Q: What is the target, and where does the binder sit?

A: It is a phasin domain-containing protein from Pandoraea. The site is mostly helical, mixing nonpolar and charged side chains, and an 86-residue minibinder meets it with helices 1 and 3. All structures and binding effects here are computed predictions, not laboratory measurements.

Q: The target sequence is: MTEPIDTTPANAAQITAMQALRAALLSQHKVLIANDRQQYEAVFGPVPTGRFVQLLTEDAWFRWLDPLSRLIVALDEWLEQTPPLAEAGIALADEAAKLFRNADAEFGERYRLALQQAPDAVLGQRQVVVALRGVPQSPPDATGQTGTPIGQDADGAANKGNGA

The starting binder is: GVQALEDDLRELMDRFADELDSPRVTTPDDEAEAYRRFIKESRALVRKAAAEAGPADADALRQGKKLFLKIKYMFGVYLGAEGLVN

Taking that binder as the reference, what do the replacements D21→M and K66→N do?

A: This candidate scores far below it. In helix 1, D21 hydrogen-bonds to the backbone of target T49, G50 and R51, whereas methionine finds no lasting contact. In helix 3, position 66 trades target E77 for S69. The lost hydrogen bonds are a plausible cost, though either replacement could contribute.

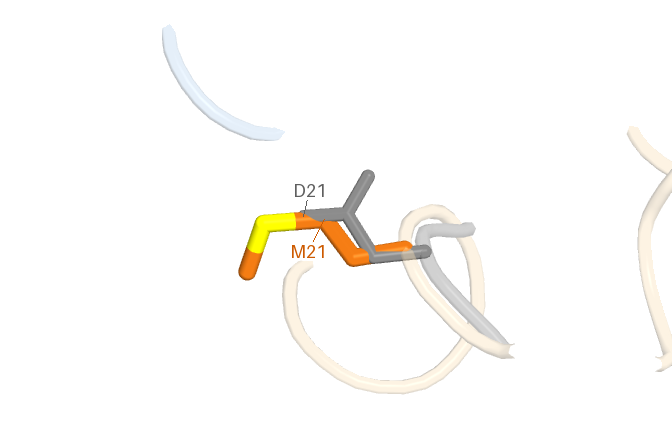
D21→M is shown with the old side chain gray and the new one orange; target residues, blue in close-ups, are too distant to appear. Each close-up shows one of several predicted models, with close polar atoms joined by dashes; the text counts only contacts that most of the models share.

Q: What about Y78→L?

A: The predicted effect is strongly positive, and this becomes the reference. On helix 3, tyrosine lies against target T49 and V53, while leucine meets F52. The smaller, wholly nonpolar side chain may fit this hydrophobic patch better. Binder K66 also gains a salt bridge to target E77.

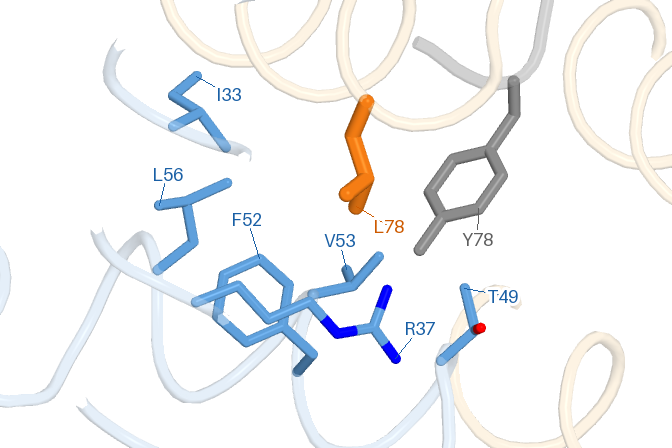
Y78→L is shown among target I33, R37, T49, F52, V53 and L56.

Q: And L69→R with M74→K?

A: The pair is expected to reduce affinity and is dropped. Both sit on helix 3. R69 keeps target V73 and adds salt bridges to E77 and E80, while K74 keeps target L56 and pairs with D66. However, binder K66 loses its bridge to E77, and placing a charge beside nonpolar L56 may be costly.

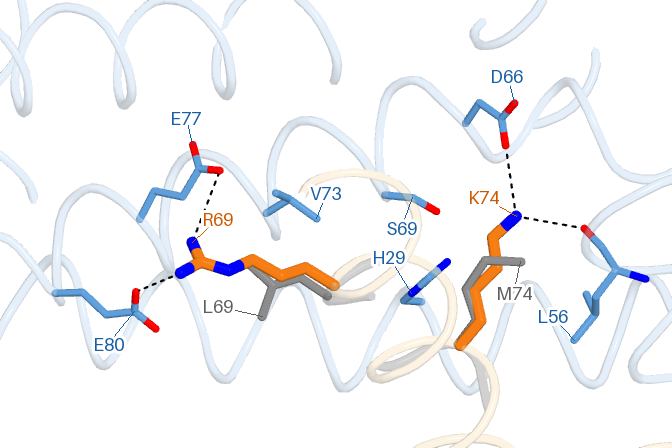
L69→R and M74→K appear with target L56, D66, V73, E77 and E80.

Q: How does M74→V fare alone?

A: It scores below the reference. Valine still touches target L56, but binder K66 loses its salt bridge and binder Y73 leaves target L26. A short, branched side chain may subtly change how helix 3 settles.

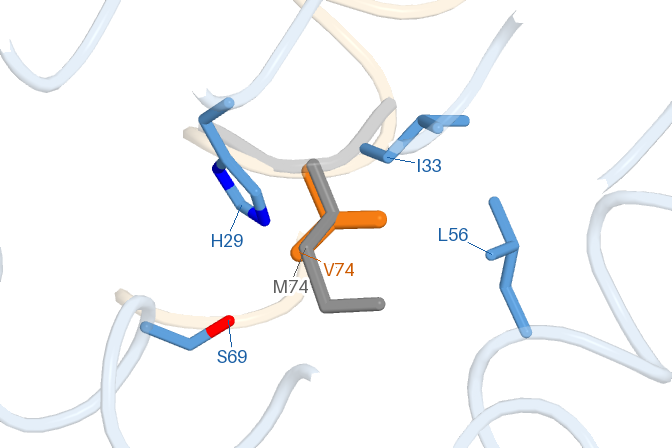
M74→V is shown near target H29, I33, L56 and S69.

Q: What comes of R10→N, D21→L and Y73→M?

A: The predicted effect is strongly negative. In helix 1, position 10 loses only a faint touch on target T57, while L21 stays against P48 and G50 but cannot hydrogen-bond to the target backbone. In helix 3, M73 keeps target L26 and I72 but lacks tyrosine's hydrogen bonds to R22 and D76. Losing polar anchors on both helices probably matters.

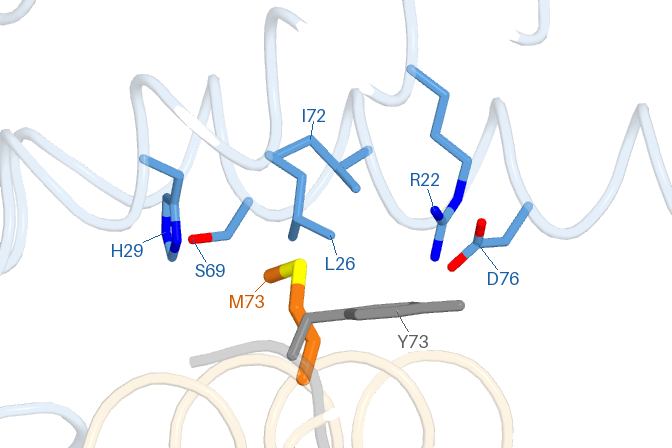
Y73→M appears among target R22, L26, H29, S69, I72 and D76.

Q: What happens with L69→K, I71→F and L79→V?

A: This candidate scores above the reference and takes its place. Like leucine, K69 rests against target V73, but it also reaches E77 and forms salt bridges with D76 and E80. F71 settles against target T57, which isoleucine only grazes, and V79 gives up a faint contact with T49. Charge pairing and fuller packing along helix 3 could both help.

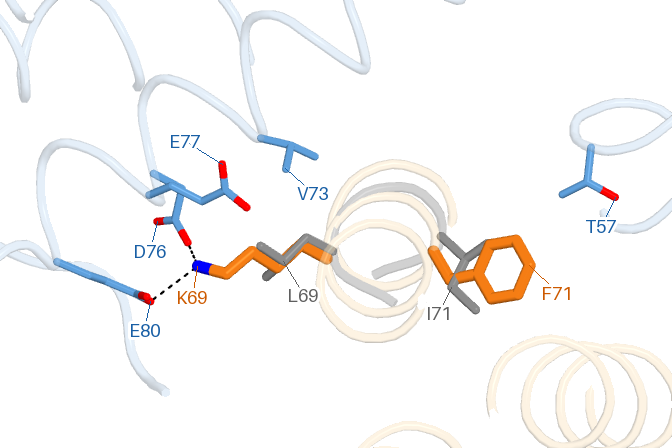
L69→K and I71→F are shown with target T57, V73, D76, E77 and E80.

Q: And M13→K together with V79→L?

A: They are expected to enhance affinity, and both enter the reference. In helix 1, methionine lies against target V53 and Q54. Lysine keeps V53, hydrogen-bonds to Q54 and T57, and pairs with E58, so its long stem and charged tip seem suited to this mixed surface. The restored L79 brushes target T49 again, and its share of the gain cannot be separated.

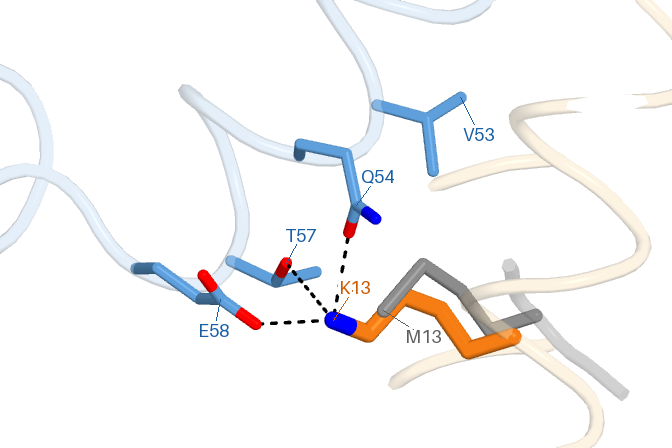
M13→K is shown beside target V53, Q54, T57 and E58.

Q: What does K66→V do?

A: The predicted effect is about neutral, so the reference keeps lysine. K66 lies along target V73 and E77 and forms a salt bridge with the latter, while valine only skims both. That bridge appears dispensable here, although a hydrogen bond gained between binder Y73 and target R22 may compensate.

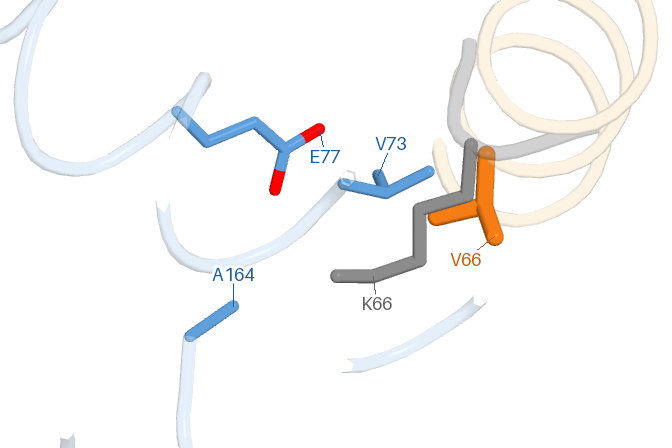
K66→V appears with target V73 and E77.

Q: How about K69→D and L79→F?

A: This candidate scores far below the reference. D69 keeps target V73 but loses the bridges to D76 and E80 and brings a negative charge close to E77. F79 gains fuller contact with target T49 and V53. Repulsion at the acidic patch is a likely cost, though the phenylalanine could also contribute.

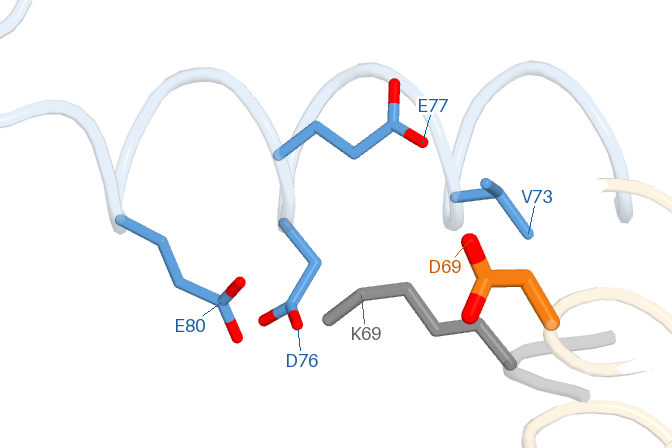
K69→D is shown with target V73, D76, E77 and E80.

Q: What follows from A17→N and K70→H?

A: A large reduction in affinity is expected. In helix 1, N17 keeps target V53 and Q54 but loses alanine's contact with G50, and nearby binder K13 loses its hydrogen bonds. In helix 3, H70 hydrogen-bonds to target S69 but gives up lysine's salt bridge to D66. Crowding at position 17 and the missing charge pair may both count.

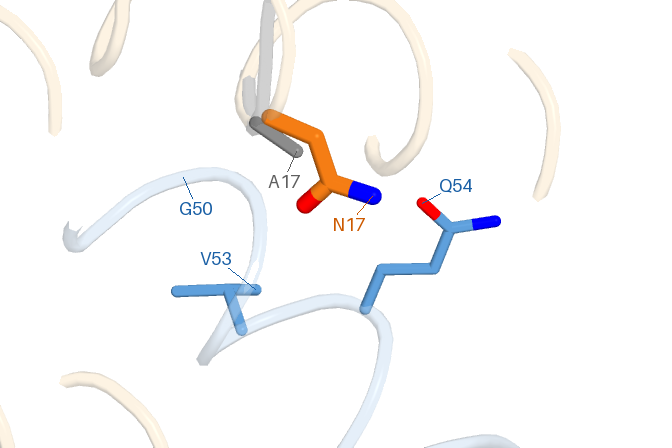
A17→N appears beside target G50, V53 and Q54.

Q: And the combination of K69→Y, K70→V and F75→W?

A: Its predicted effect is strongly negative. Y69 leaves the acidic patch for target L26, H29 and I72, and V70 trades target D66 and S69 for L56. Further along helix 3, W75 meets target T49 instead of V53 and T57. The new contacts apparently cannot make up for the lost salt bridges and phenylalanine packing.

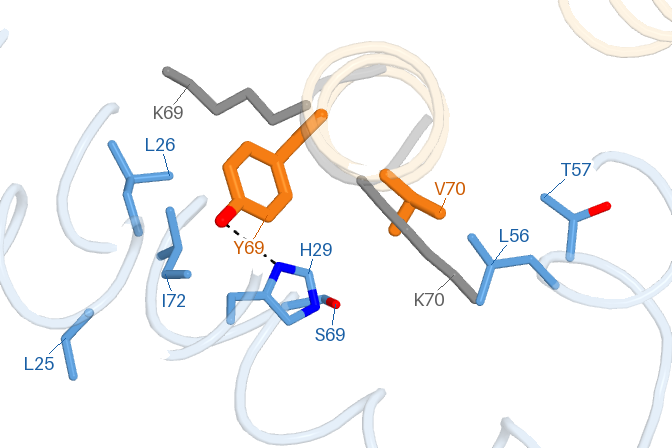
K69→Y and K70→V are shown among target L26, H29, L56, S69 and I72.

Q: How does L20→K with D21→I compare?

A: It scores far below the reference. In helix 1, L20 rests on target G50, and D21 hydrogen-bonds to the backbone of G50 and R51. Neither new side chain holds a stable contact, which suggests that this end of the helix loses its attachment.

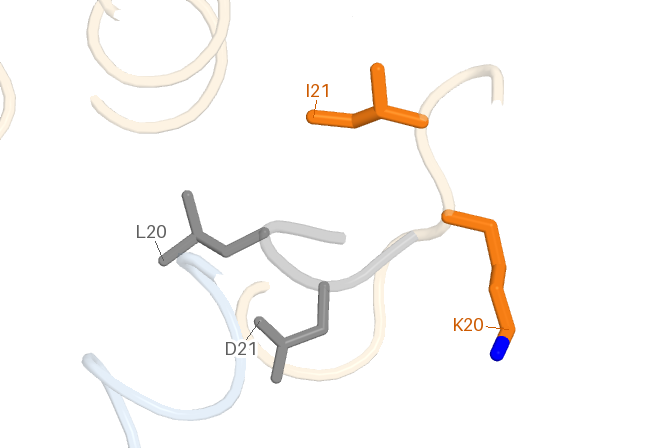
L20→K and D21→I are shown with no target residue near enough to be drawn.

Q: What about F16→E and L20→Y?

A: These helix 1 replacements are expected to reduce affinity sharply. F16 lies against target V53, whereas glutamate finds no lasting partner. Y20 keeps target G50 and adds T49 and V53. Losing the hydrophobic ring at position 16 may outweigh that gain, or tyrosine may itself fit poorly.

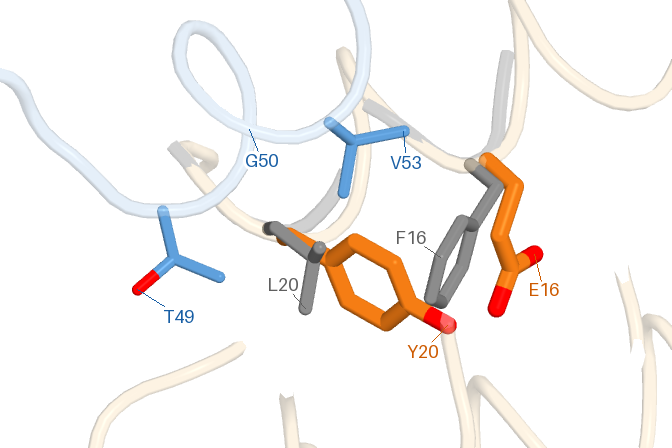
F16→E and L20→Y appear with target T49, G50 and V53.

Q: What do L20→H, R62→H and Y73→K do together?

A: The predicted effect is strongly negative, and the binder shifts on the target. H20 only grazes target P48, T49 and G50, while position 62 in helix 3 has no stable contact either way. K73 forms a salt bridge with target D76, tyrosine's hydrogen-bond partner, but sits near positively charged R22. Binder K13 also loses its hydrogen bonds, so the cost may be spread across the interface.

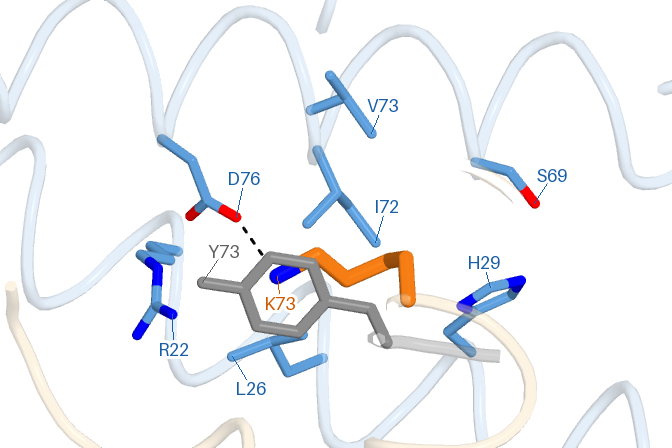
Y73→K is shown among target R22, L26, I72, V73 and D76.

Q: And F75→I with V77→K?

A: The candidate scores far below the reference. On helix 3, I75 keeps target V53 but loses T57. K77 keeps valine's contact with target K30 and adds L26. Reduced packing and two neighboring lysines might hurt, but these modest contact changes do not fully explain so large a drop.

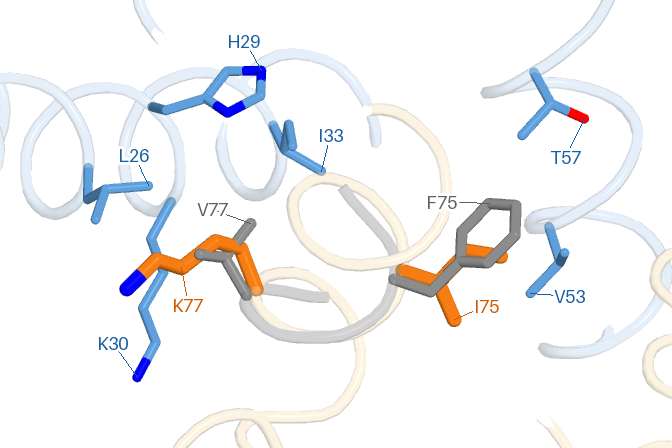
F75→I and V77→K appear with target L26, K30, V53 and T57.

Q: How does M74→Y fare?

A: The predicted effect is negative. Tyrosine keeps methionine's contact with target L56, adds H29, I33 and S69, and hydrogen-bonds to D66. The contacts do not explain the decline, and having more of them evidently does not ensure a better prediction.

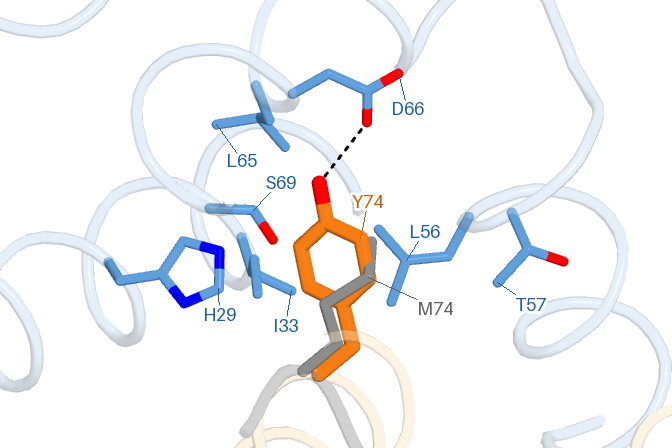
M74→Y is shown among target H29, I33, L56, D66 and S69.

Q: Which candidate ranks highest overall?

A: The one carrying M13→K, L69→K, I71→F and Y78→L. It scores far above the starting binder, and its interface is predicted with confidence. Its sequence is: GVQALEDDLRELKDRFADELDSPRVTTPDDEAEAYRRFIKESRALVRKAAAEAGPADADALRQGKKLFKKFKYMFGVLLGAEGLVN

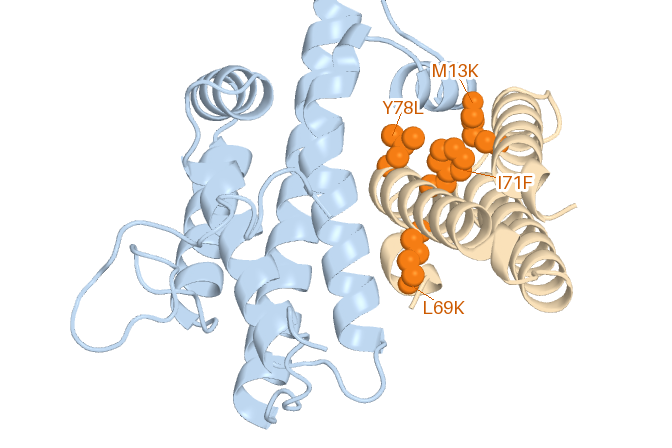
The whole final complex is shown with the target pale blue, the binder pale orange and the side chains that differ from the start as orange spheres.

Q: What does this target want from a binder?

A: The predictions favor a nonpolar center bordered by charge pairs and hydrogen bonds. The clearest single gain is binder L78 against target F52. Binder F16, F71 and F75 cover target V53 and T57, and binder M74, against target L56, scores above both valine and tyrosine.

Around that center, they favor lysines at binder positions 13, 69 and 70, facing target E58, the D76 and E80 patch, and D66 respectively. They also favor keeping small A17 and nonpolar L20 against target G50, D21 for the target backbone, and Y73 for target L26, I72 and D76. These preferences come from combined replacements, so each is less certain. Binder position 66 tolerates valine.

The predictions disfavor candidates that put an acid at binder position 69, strip the hydrogen bonds from 21 or 73, or introduce charges at 16, 20, 73, 74 or 77.